Mutational analysis of a minibinder against a Rotaria phytanoyl-CoA dioxygenase

The target is phytanoyl-CoA dioxygenase from Rotaria.

Target sequence: MDQPISHSSKTDIEIDYTTPTDASNGQIRRDQPETWSNPWLNSCVYGVINGRGIGQSDFLWNIRSNRQVKKVYAHIWNTQQLLVSFDGCCIFRDWRNNPEWKTRSGWYHVDQNPKNKPNRCCIQGFVTLTDQNEKTGGLIVFPHSHLRFHELDEVTKYSKDFIEIPNEHSIITRGKLVHCQAGDLVLWDSRMVHCNSPATAIEERAKDEPVDLLRIVAYVSMSPTSFVCDQSLEEFRKKRKQMVENNCTLTHWSTELVMTGILFN

Starting binder sequence: DDSYTERGIELFSFDNGDNSVTVTLFVFTDKETDDEFYVVKIEFRYRDPDTGEFYRLRVFVIFDDRDDMDDFLDALEDLFRDFQ

Predicted complex (target, then binder):
Amino acid sequence: MDQPISHSSKTDIEIDYTTPTDASNGQIRRDQPETWSNPWLNSCVYGVINGRGIGQSDFLWNIRSNRQVKKVYAHIWNTQQLLVSFDGCCIFRDWRNNPEWKTRSGWYHVDQNPKNKPNRCCIQGFVTLTDQNEKTGGLIVFPHSHLRFHELDEVTKYSKDFIEIPNEHSIITRGKLVHCQAGDLVLWDSRMVHCNSPATAIEERAKDEPVDLLRIVAYVSMSPTSFVCDQSLEEFRKKRKQMVENNCTLTHWSTELVMTGILFN
Amino acid sequence: DDSYTERGIELFSFDNGDNSVTVTLFVFTDKETDDEFYVVKIEFRYRDPDTGEFYRLRVFVIFDDRDDMDDFLDALEDLFRDFQ
Repeated sequence: MDQPISHSSKTDIEIDYTTPTDASNGQIRRDQPETWSNPWLNSCVYGVINGRGIGQSDFLWNIRSNRQVKKVYAHIWNTQQLLVSFDGCCIFRDWRNNPEWKTRSGWYHVDQNPKNKPNRCCIQGFVTLTDQNEKTGGLIVFPHSHLRFHELDEVTKYSKDFIEIPNEHSIITRGKLVHCQAGDLVLWDSRMVHCNSPATAIEERAKDEPVDLLRIVAYVSMSPTSFVCDQSLEEFRKKRKQMVENNCTLTHWSTELVMTGILFN
Repeated sequence: DDSYTERGIELFSFDNGDNSVTVTLFVFTDKETDDEFYVVKIEFRYRDPDTGEFYRLRVFVIFDDRDDMDDFLDALEDLFRDFQ
């Protein structure tokens, strides 16, 4: 108790990761490799988990409720009147345990539709619970890509905000893997091209290496309440409460009710 | 990493014992094109008034657009006031 900063400051996002499901089974725990065989994770080939109630898990609510994260978003938007996303998470399993667990590379994309939302209107981010580097894989960003955002009109076929970019597109150049430490918050403009890199520089497990997942990030985004349109804020907050009560996972858009699919678990 | 040169500049630091904040600007310059992108690092530590425990958060905000970055830096004065 007398130690001023040593206990919490180094591990302030030290949370036992648990995904609630509608069946209360199939939970994934970072220190129990036997839980990593959950068949649902096999379908998340890029590691992104955006369903089965994950967006209302105690894990994600604990992280998105952090007051300092809110303060950062308040400075980004210059307002205290914010709504937080009910987004998911990303998990990379240690494929040294099972080679089929290695996540796929590529899947370059932006998460904002250039025709419908041409301007700056969302800052995406995550809090990471693991260090990230070449040994773990992680977020690759493509610098200058959001200045070229209008060029993505040519590959935008639908009204949705997920825009996949062909591997050969010239905007995909000079990607940079984001290096960060457990407990860090990383933020980027939703117009920026990005993807996940698999763990590529991982070595044989050391004798005393702790058992853990290679990557755990909790996605979090906040946007001003003034972005809510076509309805009153009171009506919208009521609908958000229903999303919480119905155990819904949404997207990074906190001021719209955008489903990635109705995942009822 | 090898594609960019990196320059870091500490813009602001405050520490009153219970709370601290340090703001650093990193400028990354593409070695081939001289194009720049920016990362604002905010590291703060704070005491939870309810539990008395210290917490730390490191924040990295990535900008391609200098005007967006400048707008964010202009807004950070309120962060300083929140910790005083």

All structures and binding outcomes described here come from computation rather than experiment.

The first trial makes V59A in the binder's fourth strand, where valine packs against target V72 and L185. With V59A, the binder is predicted to hold the target more firmly, and the variant becomes the baseline. Alanine keeps the contact with L185 but no longer reaches V72. Since the backbones of its neighbors R58 and F60 hydrogen-bond to target L185, a smaller side chain may let the paired strands settle together more comfortably.

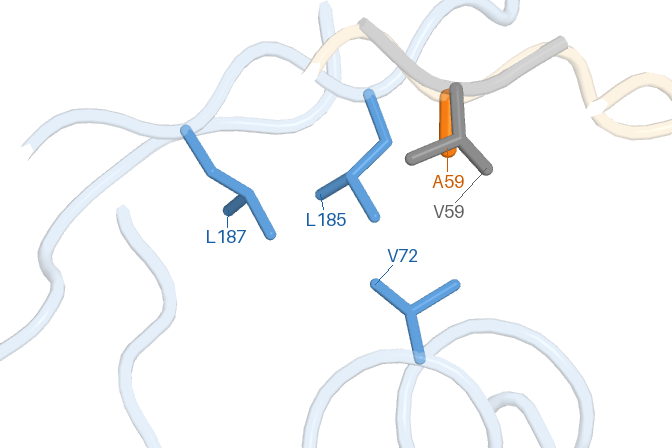
V59A beside target V72, L185 and L187, with the old side chain in gray, the new one in orange and target residues in blue. These views use one predicted model apiece and draw its polar contacts as dashes; some don't hold up in repeat predictions, and the text doesn't count them.

The second trial makes Y55E/L57S in the same strand. Binder Y55 rests on target D12, and L57 on Q68 and V69 of a target helix. According to the prediction, the Y55E/L57S variant binds far worse than the baseline and is discarded. E55 finds no lasting contact, and S57 only grazes Q68. Lost hydrophobic packing is a likely cause, perhaps compounded by placing a glutamate near the acidic D12, but the two mutations cannot be judged separately.

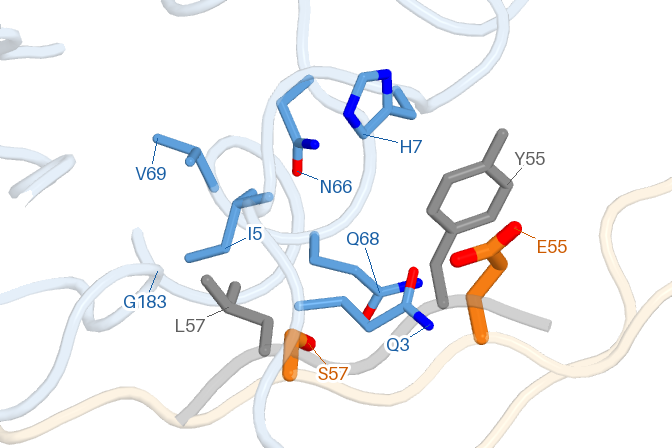
Y55E/L57S with target Q3, I5, H7, N66, Q68, V69 and G183.

The third trial makes F72W in the binder's helix, where phenylalanine lies against target H75 and I76. All told, the F72W variant is expected to bind much more weakly and is not kept. Tryptophan retains I76 but leaves H75 for target R120 and I123. Binder D68 also loses its packing and salt bridge with R120, and binder A75 its packing on target H75. The larger ring appears not to fit the space and to disturb the surrounding contacts.

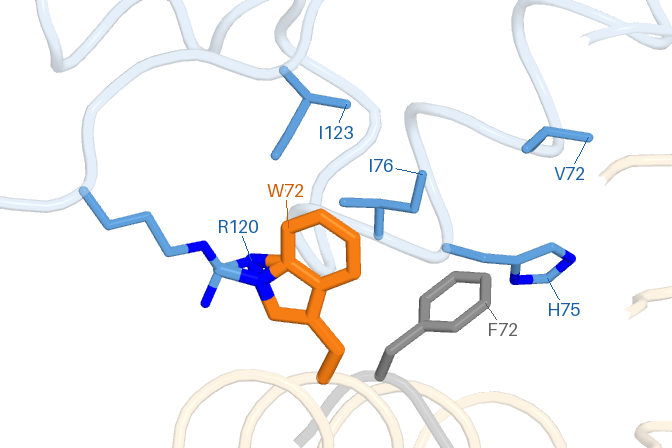
F72W with target V72, H75, I76, R120 and I123.

The fourth trial makes E36Y in the binder's third strand, at a residue that only brushes target H144. The computed effect on binding is negative, so E36 stays. Tyrosine makes no more of H144 than glutamate does, and binder D30 gains packing on target R174. These contacts do not explain the decline.

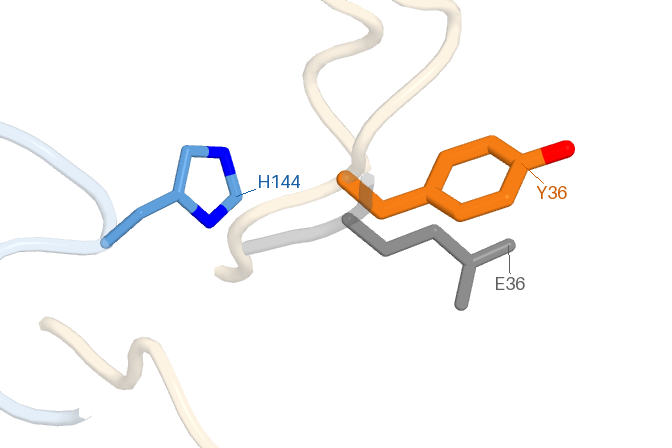
E36Y near target H144.

The fifth trial makes A59E, replacing the binder alanine that packs on target L185. Introducing A59E sharply lowers the predicted affinity, and alanine is retained. The variant has no reliably modelled pose, so its contacts cannot be described. Glutamate would probably bury a charge between target V72 and L185, in a nonpolar space where even valine fares less well than alanine.

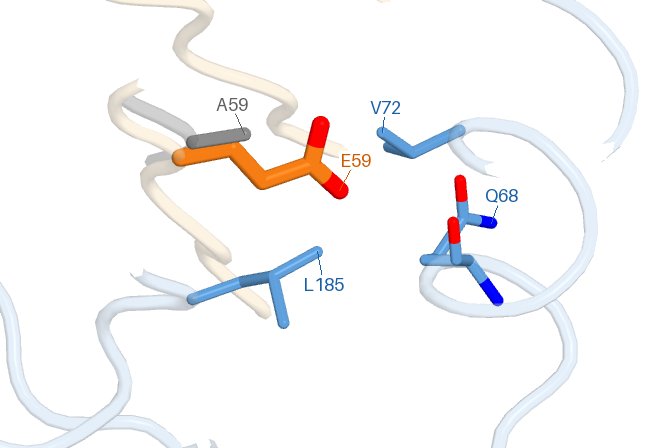
A59E with target Q68, V72 and L185.

The sixth trial makes L79F in the binder's helix, where leucine touches target H75. The variant's affinity is estimated to be close to that of the baseline, which stands. Phenylalanine also rests on H75. Binder E32 and R56 gain packing on target R174 and I5, respectively, while binder A75 loses its packing on H75. The position seems to accept an aromatic ring without clear benefit from this one.

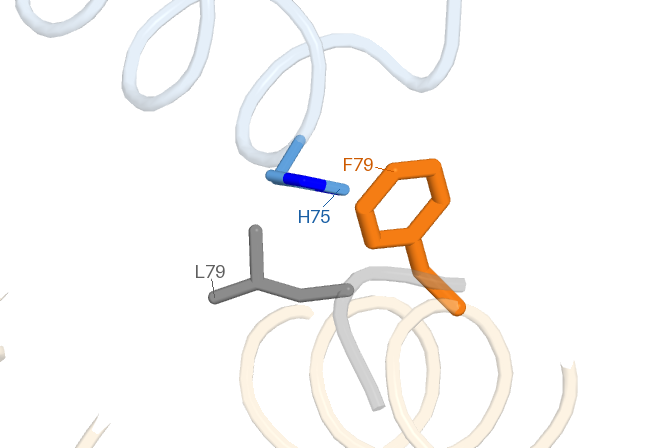
L79F beside target H75.

The seventh trial makes F80Y, at a residue of the binder's helix with no persistent target contact. With F80Y, the binder grips the target more firmly in the model, and the variant becomes the baseline. Tyrosine likewise stays off the target, but binder F44 now packs against target K71. The added hydroxyl may act indirectly, by altering how the helix sits against the binder's own sheet.

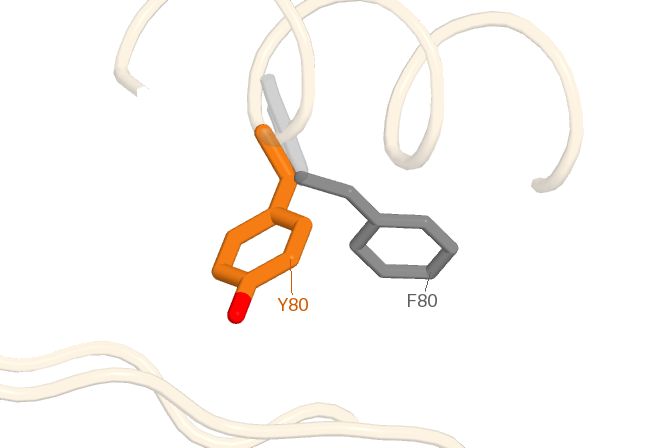
F80Y, with no target residue close enough to be drawn.

The eighth trial makes I42T in the binder's third strand, where isoleucine does not consistently touch the target. According to the prediction, the I42T variant binds about as well as the baseline, and it is not adopted. Threonine makes no lasting contact either, and binder F44 loses its packing on target K71. That contact is therefore unlikely to account by itself for the gain from F80Y.

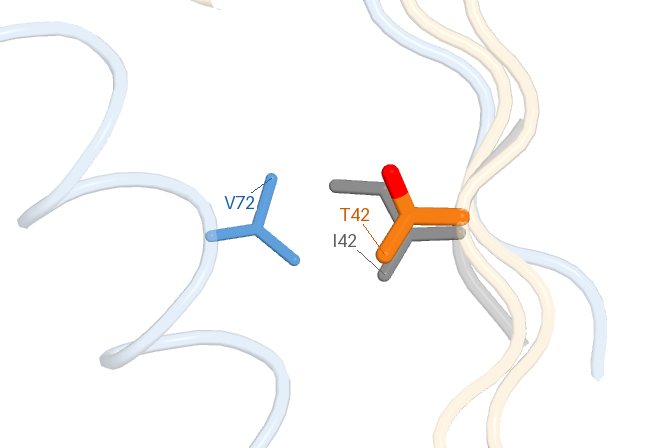
I42T near target V72.

The ninth trial makes D30N/F37Y. Binder D30, in the second strand, packs on target R174 and forms a salt bridge with it, while F37, in the third, lies on target P143 and K176. All told, the variant is predicted to bind no differently, leaving the baseline unchanged. N30 disengages, binder E32 loses its own salt bridge to R174, and Y37 keeps P143 while exchanging K176 for H144. Meanwhile binder D1 forms a salt bridge with R174 and binder Y4 a hydrogen bond with H144, which may offset the losses.

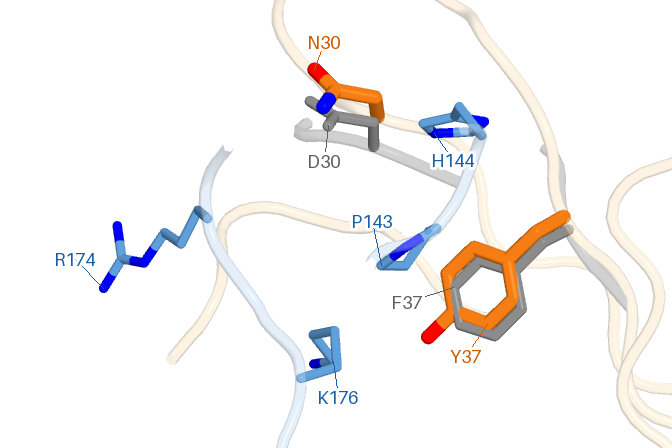
D30N/F37Y with target P143, H144, R174 and K176.

The tenth trial makes K41R in the binder's third strand, at a lysine without a stable target contact. The predicted effect on binding is neutral, and K41 remains. Arginine also finds no partner on the target, as might be expected when one long, positive side chain replaces another outside the interface.

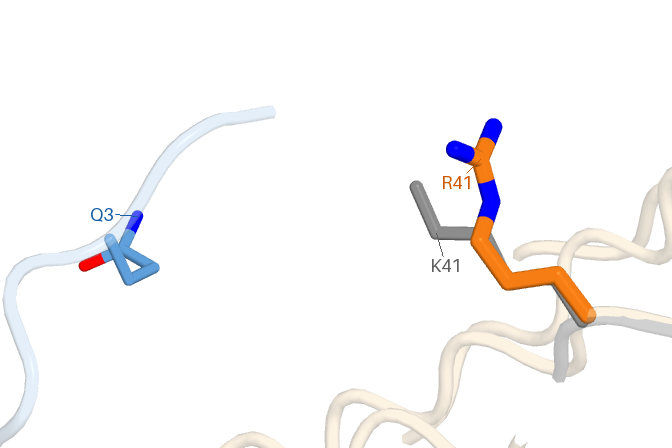
K41R near target Q3.

The eleventh trial makes D64L in the loop following the binder's fourth strand. The aspartate packs on target P143, H144, H146 and L147 and hydrogen-bonds to the backbone of H144, S145 and H146. Introducing D64L lowers the modelled affinity, and the mutation is dropped. Leucine touches P143, H146 and M192 but forms none of those hydrogen bonds. Binder D68 also loses its salt bridge to target R191, and F44 its packing on target K71. A bulky nonpolar group may sit poorly against this polar stretch of backbone.

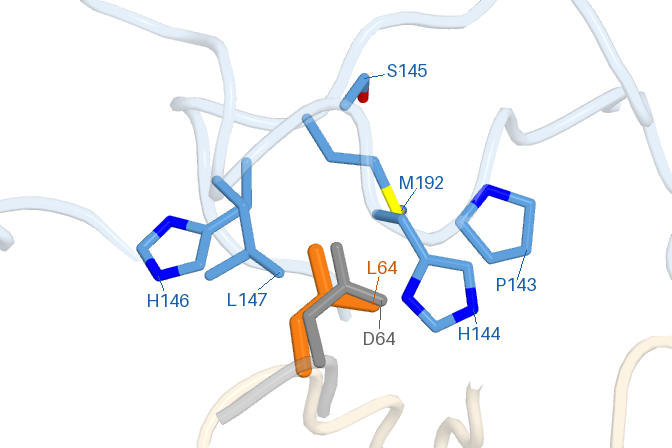
D64L with target P143, H144, S145, H146, L147 and M192.

The twelfth trial makes I62L/D65L. Binder I62, in the fourth strand, shares a backbone hydrogen bond with target L187 and packs on M192, while the loop residue D65 only skims target H146 and L147. The variant's affinity is estimated to be far lower than that of the baseline, and neither mutation is kept. L62 preserves the backbone bond but packs on V141 and W188 instead of M192, and L65 settles on H146 and L147. Binder F37 loses contact with target K176, and D64 with L147. Altered branching in the strand or lost charge in the loop could be responsible, and the trial does not distinguish them.

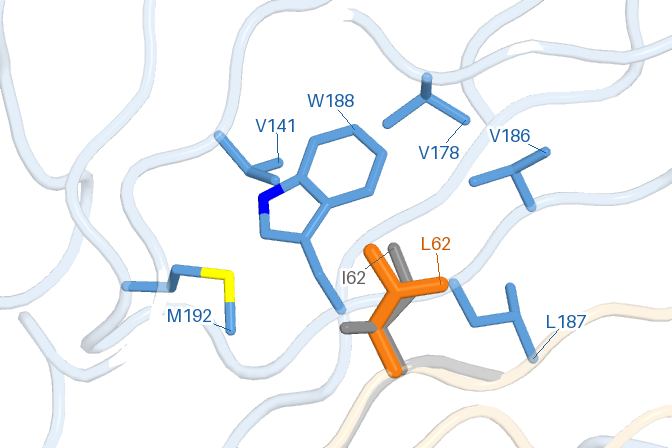
I62L with target V141, V178, V186, L187, W188 and M192.

The thirteenth trial makes D35Y/L79Y. Binder D35, in the third strand, touches target H144, and L79 in the helix now touches target K71 as well as H75. With D35Y/L79Y, the binder is predicted to hold the target more firmly, and both mutations enter the baseline. Y35 packs on H144, and Y79 on H75 alone. Binder Y4 gains a hydrogen bond to the backbone of target R174, while D64 loses contact with L147. Tyrosine offers a histidine both a flat ring and a polar edge, which may suit these sites, although neither mutation is tested alone.

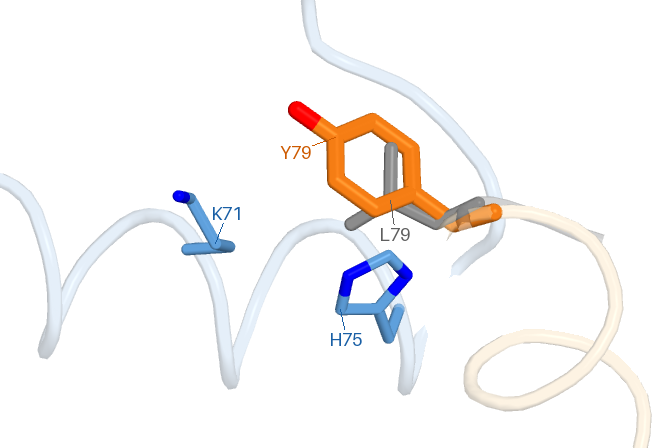
L79Y with target K71 and H75.

The fourteenth trial makes D64G. In this baseline, the binder's aspartate packs on target P143, H144, H146 and M192 and hydrogen-bonds to the backbone of H144 and H146. According to the prediction, the D64G variant binds much as the baseline does, so D64 is retained. Glycine makes only glancing contact with H146, L147 and M192. The hydrogen bonds thus seem dispensable, suggesting that D64L suffers more from what leucine adds than from what it removes.

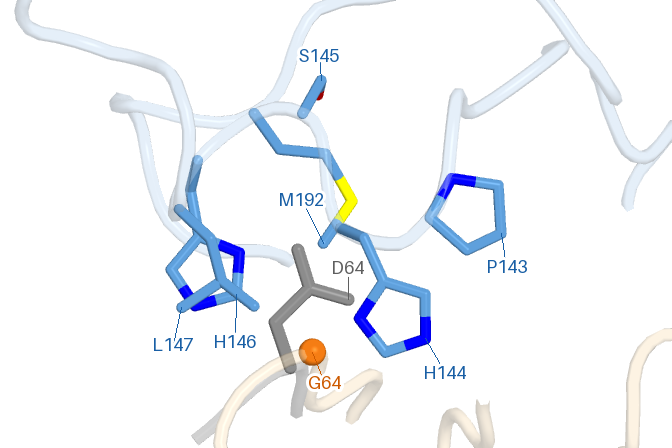
D64G with target P143, H144, S145, H146, L147 and M192.

The best design overall carries D35Y/V59A/L79Y/F80Y. It is predicted to bind far better than the starting design, and its interface is modelled with confidence.

Final binder sequence: DDSYTERGIELFSFDNGDNSVTVTLFVFTDKETDYEFYVVKIEFRYRDPDTGEFYRLRAFVIFDDRDDMDDFLDALEDYYRDFQ

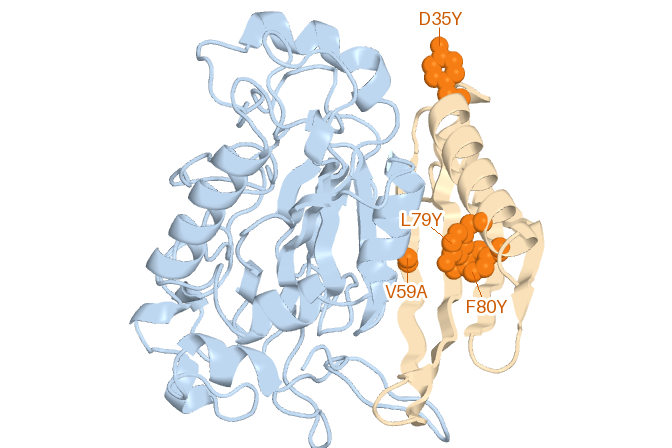
The final complex, with the target in pale blue, the binder in pale orange and side chains that differ from the start as orange spheres.

The predictions favor a binder whose fourth strand pairs with the target backbone, through R58, F60 and I62 at target L185 and L187, and through F54 and R56 at target I13. Binder position 59 is best small and nonpolar. Hydrophobic side chains at binder positions 44, 57 and 72 cover the target helix from Q68 to I76, with phenylalanine preferred to tryptophan at 72. Tyrosines at 35 and 79 are favored as a pair, facing target H144 and H75, and tyrosine at 80 seems to help indirectly. Salt bridges join binder R58 to target D184, D68 to R120 and R191, and D30 and E32 to R174, though the R174 pairings appear replaceable. Position 64 accepts aspartate or glycine, and positions 41 and 42 tolerate the substitutions tried. The predictions disfavor glutamate at 59, leucine at 64, tyrosine at 36, and the paired mutations Y55E/L57S and I62L/D65L.